Interviewer: The target is CopC, a periplasmic copper homeostasis protein from Alphaproteobacteria: MPKALSYALLILAASASSAFAHAHLSSTVPSATSVVAAPTDITLKFSEGVEIGLSGVKVTGPDGHAAPTSEPSLVEGDDTQVRVRPSQPLQPGTYQVDWHVLAKDGHPTHGTYKFTVGP

The starting design is a 70-residue minibinder: EDIASFFTERKQRYFRRFVRRNKDRSKEELKDILAFFLKRAAKDNGADYSEEEIEAIAEELLDDFLEELQ

Where do they meet?

Designer: The binder's first two helices face CopC strands carrying Lys58, His100, Leu102, Pro108 and His110, and loops carrying Glu51 to Leu54, Lys104 and Asp105. All structures and outcomes here are a model's predictions, not laboratory measurements.

Interviewer: Trial 1 is F37L, in the binder's second helix. Phe37 lies against target Leu54, His100, Val101, Leu102 and Pro108. What happens?

Designer: The swap is predicted to be strongly beneficial, and becomes the current lead. Leu37 touches only target Leu54. Perhaps the ring crowds this spot, and a smaller hydrophobic side chain lets the helix settle.

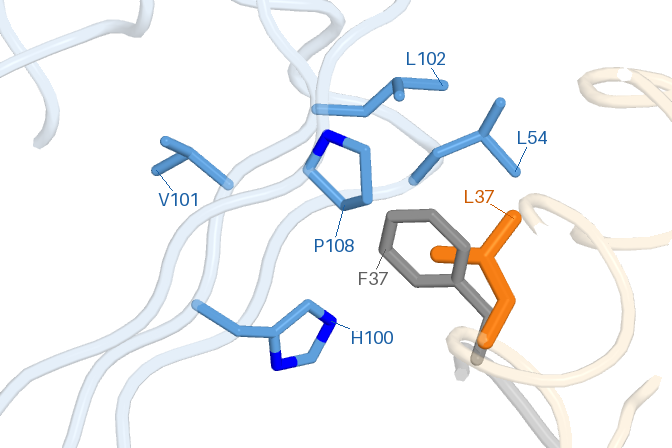
F37L beside target Leu54, His100 and Leu102, with the old side chain gray, the new one orange and target residues blue. Only one of the repeated predictions is pictured each time, with dashes for its possible hydrogen bonds; the description keeps to bonds found in a majority of the models.

Interviewer: Trial 2 pairs R25L and R40H. Arg25, in a loop, hydrogen-bonds to the backbone of target Asp105, while Arg40 rests on target His100.

Designer: The pair outperforms in silico and is carried forward. Leu25 has no lasting contact, but His40 meets both target His100 and His110. Ring packing may outweigh the lost bond, though neither swap is isolated.

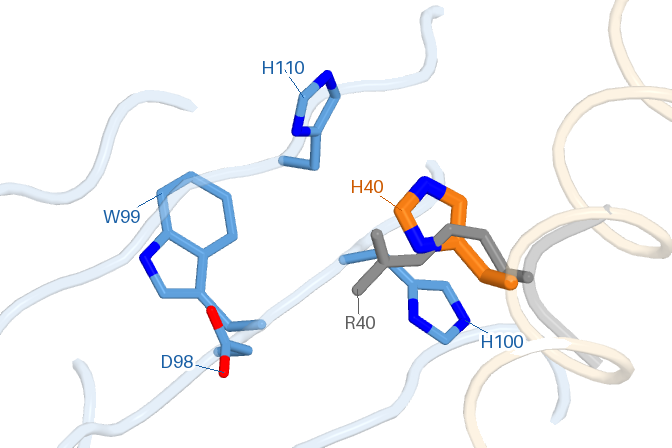
R40H with target Asp98, Trp99, His100 and His110.

Interviewer: Trial 3 brings Y14L and D44Q. Tyr14, in the first helix, covers target Gly53 and Leu54. Asp44, in the second, grazes target Lys58 and His100.

Designer: This variant is far less likely to bind, by the model. It cannot be placed reliably, so no contacts reveal which swap is responsible.

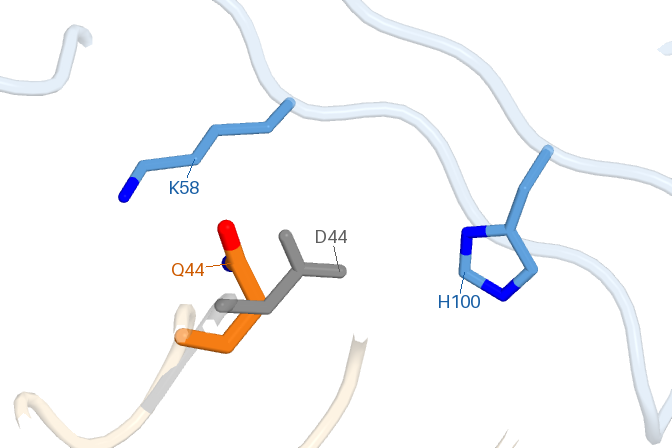
D44Q overlaid on the earlier pose, near target Lys58 and His100.

Interviewer: Trial 4 is Y14A alone, removing that ring from target Gly53 and Leu54.

Designer: It is predicted to be neutral, so Tyr14 stays. Ala14 still touches both residues. Binder Asn22 gains a hydrogen bond to target Lys104's backbone, while binder Lys11 loses one to target Gly53. The ring seems dispensable here.

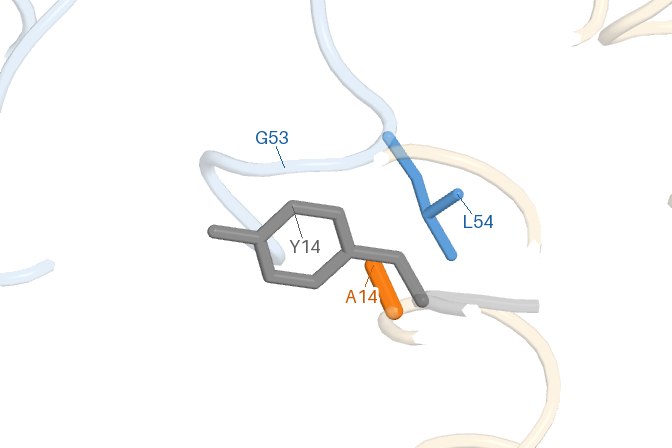
Y14A beside target Gly53 and Leu54.

Interviewer: Trial 5 combines F18N and F36I. Phe18, in the first helix, contacts target Glu51, Leu54, Leu102 and Gly106. Phe36, in the second, spans target His100 and Pro108 to His110.

Designer: It underperforms badly in silico, and the model finds no dependable arrangement. Losing two broad rings probably leaves too little nonpolar surface to bury.

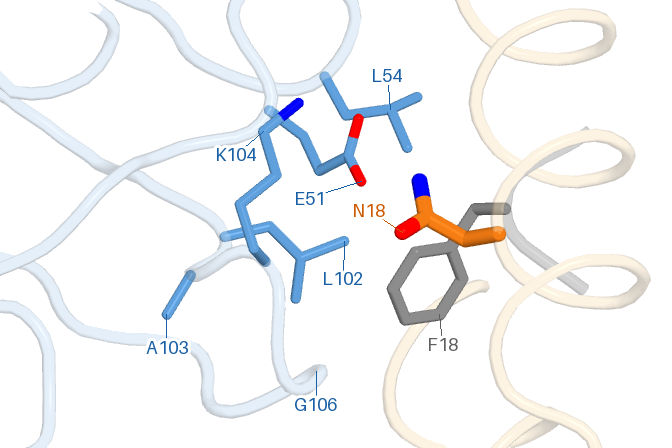
F18N overlaid on the earlier pose, near target Glu51, Leu54, Leu102 and Gly106.

Interviewer: Trial 6 tries F36H with D44N, changing the ring over target His100 and Pro108 to His110, and the aspartate skimming target Lys58 and His100.

Designer: Together they are predicted to be strongly deleterious. His36 retains only target Pro108, and Asn44 remains marginal. Histidine may be too small and polar for that patch, although Asn44 could contribute.

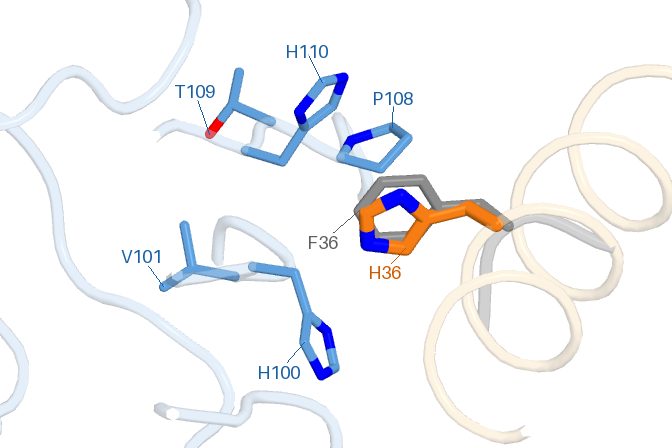
F36H with target His100, Pro108 and His110.

Interviewer: Trial 7 makes I33L and L37A in the second helix. Ile33 touches target Leu102 and Gly106, and Leu37 touches target Leu54.

Designer: The model rates this much less likely to bind. Leu33 shifts to target Pro108, and Ala37 scarcely reaches target Leu54. Binder Tyr14 gains hydrogen bonds to target Glu51 and Ile52, but binder Phe18 leaves target Gly106. The hydrophobic center may be underfilled and rearranging.

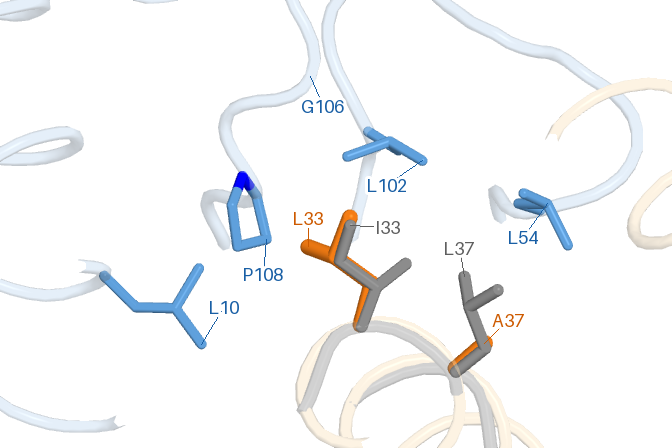
I33L and L37A near target Leu54, Leu102, Gly106 and Pro108, with the old binder overlaid on the new pose.

Interviewer: Trial 8 is F18P with D44N. Phe18 sits among target Glu51, Leu54, Leu102 and Gly106, and Asp44 brushes target Lys58 and His100.

Designer: In silico it underperforms by a wide margin, with no trustworthy placement. Proline removes the aromatic surface and tends to break helices, a plausible cause even with the other swap present.

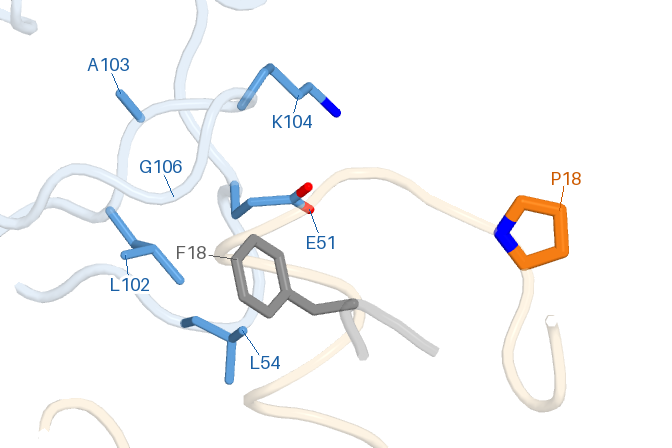
F18P overlaid on the earlier pose, near target Glu51, Leu54, Leu102 and Gly106.

Interviewer: Trial 9 has K11H and L25K. Lys11, in the first helix, hydrogen-bonds to target Gly53's backbone. Leu25 has no regular partner.

Designer: This is more likely to bind, by the model, and becomes the current lead. His11 only skims target Gly53 and Leu54, while Lys25 restores the bond to target Asp105's backbone. Binder Tyr14 adds target Ile52, and binder Phe36 adds target Val101. The restored bond may help, but the swaps share the credit.

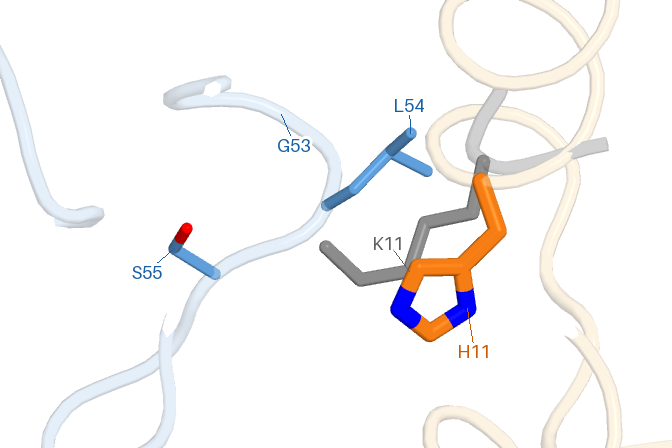
K11H beside target Gly53, Leu54 and Ser55.

Interviewer: Trial 10 is F6Y with K43G. Phe6, in a loop, makes no steady contact. Lys43, in the second helix, just reaches target Lys58.

Designer: The combination is predicted to be deleterious. Tyr6 stays clear of CopC. Gly43's backbone bonds to target Lys58, but binder Asp44 stops nestling against that lysine, and the new contacts with target Ile52 and Val101 disappear. Glycine may loosen the helix.

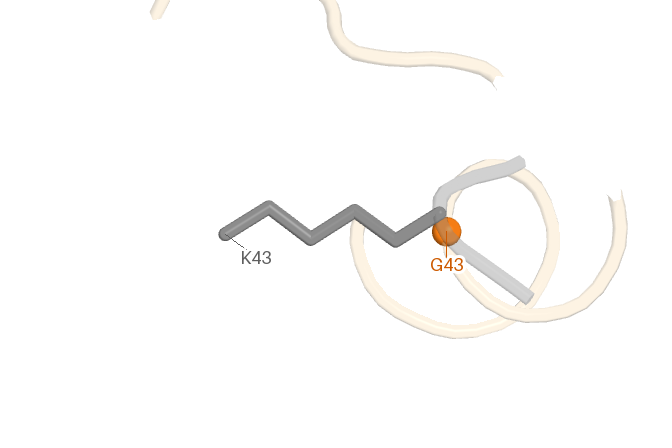
K43G, with no target residue close enough to draw.

Interviewer: Trial 11 joins I3L and D44F. Ile3 is in a loop off the interface. Asp44 leans on target Lys58 and bonds to it through its own backbone.

Designer: The prediction is neutral, and neither is kept. Leu3 finds no partner. Phe44 keeps the backbone bond and spreads across target Gly56 to Lys58, Asp98 and His100. A wider footprint need not bring a predicted gain.

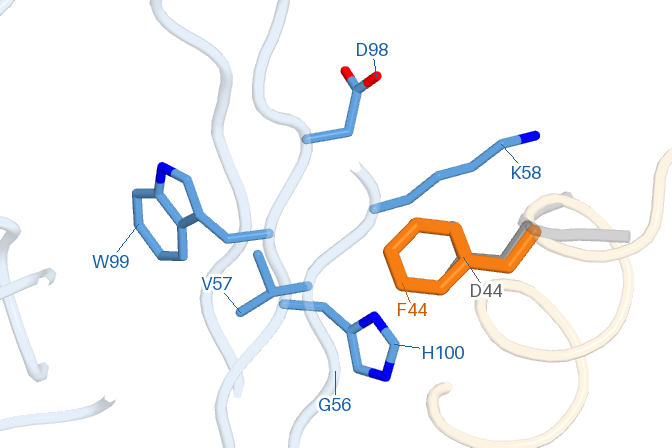
D44F with target Gly56, Val57, Lys58, Asp98 and His100.

Interviewer: Trial 12 takes I3L with L69M, in the third helix. Neither original residue has a steady hold on CopC.

Designer: This variant outperforms in silico and is the new current lead. Neither replacement engages the target, so the contacts don't explain the gain.

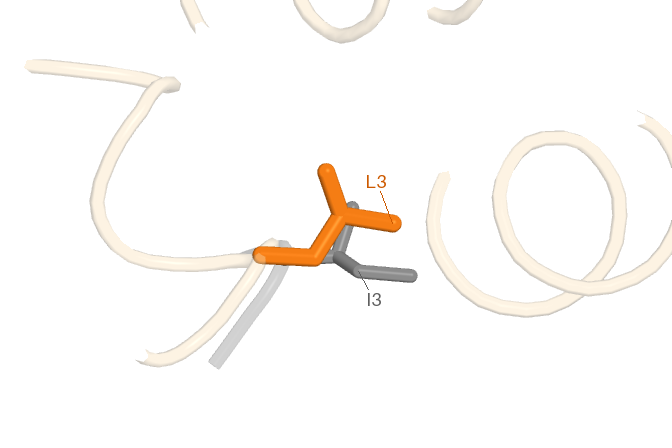
I3L, with no target residue within drawing range.

Interviewer: Trial 13 is F18Q with R21H, both in the first helix. Phe18 covers target Glu51, Leu54, Leu102 and Gly106. Arg21 forms a salt bridge with target Glu51, near the like-charged target Lys104.

Designer: Binding is far less likely, by the model, which settles on no clear pose. Every replacement of Phe18 has fared this way, suggesting its ring matters, though each comes with another swap. Here the salt bridge is probably forfeited too.

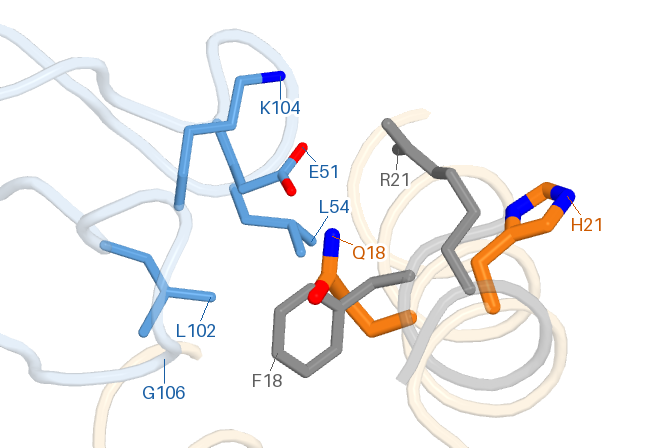
F18Q and R21H overlaid on the earlier pose, near target Glu51, Leu54, Leu102 and Lys104.

Interviewer: Trial 14 is D44N by itself, at the residue resting on target Lys58 and backbone-bonded to it.

Designer: It is predicted to be deleterious. Asn44 only grazes target Lys58 and His100, without the bond, and binder Phe36 loses target Val101. Aspartate's charge may help hold the lysine close, but the neutral variant with Phe44 suggests that snug contact matters more than charge itself.

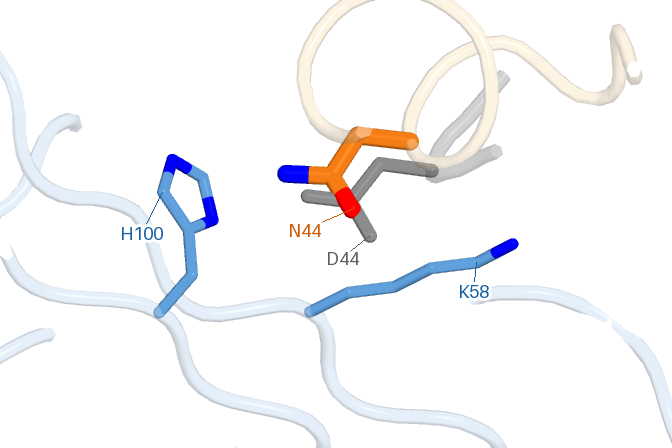
D44N near target Lys58 and His100.

Interviewer: Trial 15 combines Y14A and D44N. Tyr14 now covers target Ile52 to Leu54, and Asp44 holds target Lys58.

Designer: It underperforms in silico. Ala14 gives up target Ile52, Asn44 touches target Lys58 without the bond, and binder Phe36 again loses target Val101. D44N alone could account for this.

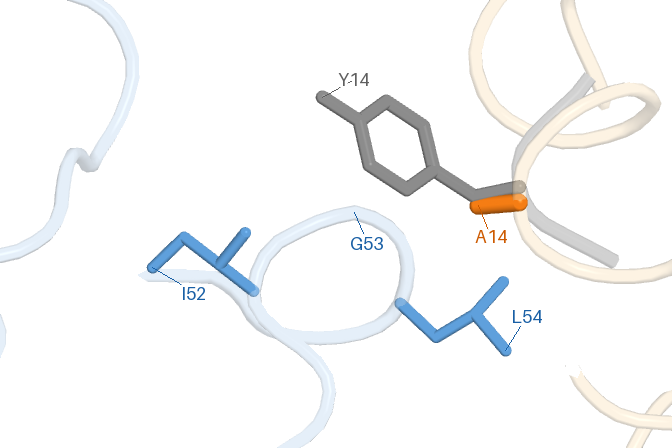
Y14A with target Ile52, Gly53 and Leu54.

Interviewer: Trial 16 pairs R21K with D44N, changing the partners of target Glu51 and Lys58.

Designer: By the model, it is less likely to bind. Lys21 preserves the salt bridge, still near target Lys104, while Asn44 makes only glancing contacts. The result resembles D44N alone, so lysine may be tolerable.

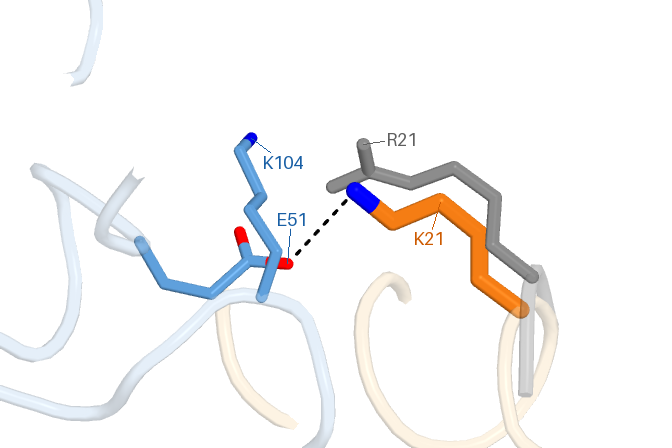
R21K between target Glu51 and Lys104.

Interviewer: Trial 17 puts F15M with R21K in the first helix. Phe15 lies on target Leu54, and Arg21 bridges to target Glu51.

Designer: The predicted effect is strongly deleterious. Met15 still meets target Leu54, but Lys21 hardly reaches target Glu51. Binder Phe18 loses that glutamate, Phe36 loses target Val101, and Asp44 loses its bond. Since Lys21 keeps its bridge in the previous trial, flexible methionine may be unsettling the interface, though it isn't isolated.

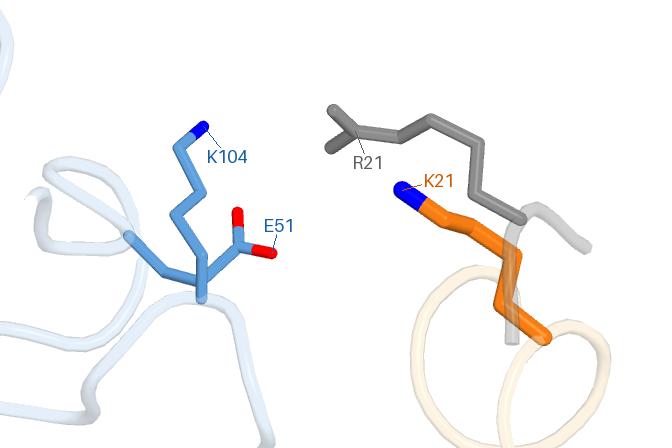
R21K near target Glu51 and Lys104.

Interviewer: Trial 18 is K43G alone, where Lys43 lightly brushes target Lys58.

Designer: It underperforms in silico. Gly43 makes no steady contact, and neighboring Asp44 loses its hold on target Lys58. Lys43 probably matters by supporting the helix, which glycine does poorly.

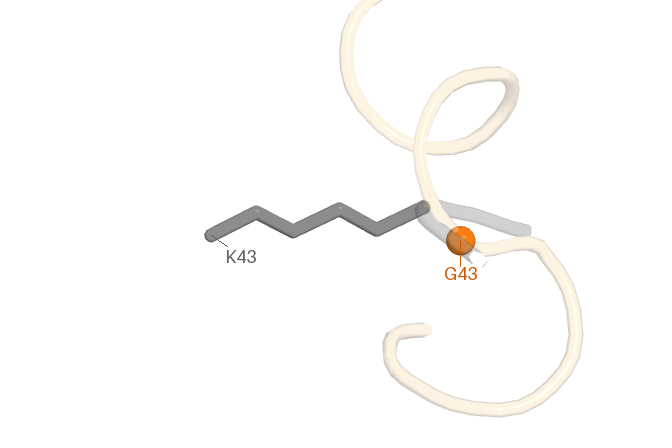
K43G with the old binder overlaid on the new pose and no target residue close enough to draw.

Interviewer: Trial 19 is F36A. Phe36 rests across target His100, Val101, Pro108 and Thr109.

Designer: The swap is predicted to be severely deleterious. Ala36 reaches only target Pro108, and binder Asp44 abandons target Lys58 for a hydrogen bond to target His100. As a lone swap, it supports the inference that Phe36 anchors this face.

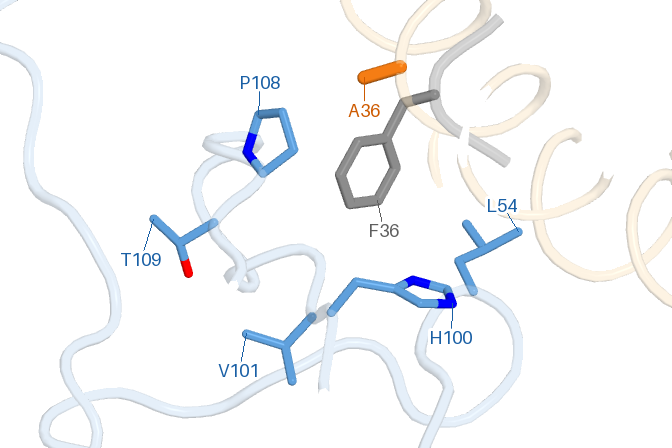
F36A with target Leu54, His100, Val101, Pro108 and Thr109.

Interviewer: Which design comes out best overall?

Designer: The one from trial 12, carrying I3L, K11H, R25K, F37L, R40H and L69M. It far outperforms the start in silico, with a confidently predicted interface: EDLASFFTERHQRYFRRFVRRNKDKSKEELKDILAFLLKHAAKDNGADYSEEEIEAIAEELLDDFLEEMQ

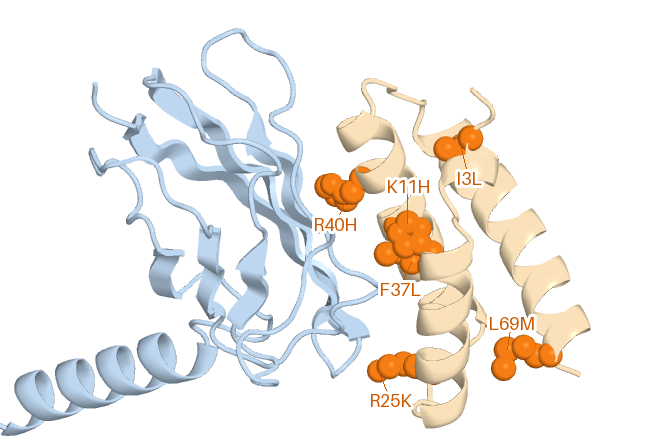
The final complex, with the target pale blue, the binder pale orange and side chains that differ from the start as orange spheres.

Interviewer: What does this target want from a binder?

Designer: The predictions favor a well-fitted hydrophobic center. Binder Phe36 covers the strands around target His100 and Pro108, Phe18 and Ile33 meet target Leu102, and Phe15 and Leu37 meet target Leu54. Position 37 prefers leucine to phenylalanine, while position 14 tolerates alanine.

Around that center, they favor a positive side chain at binder position 21 for target Glu51, a hydrogen-bond donor at 25 for target Asp105's backbone, histidine at 40 against target His100 and His110, and a residue at 44 that stays close to target Lys58. Several of these preferences rest on paired swaps.

They argue against shrinking Phe36, polar residues or proline at 18, glycine at 43 and asparagine at 44, and more tentatively against methionine at 15 and alanine at 37.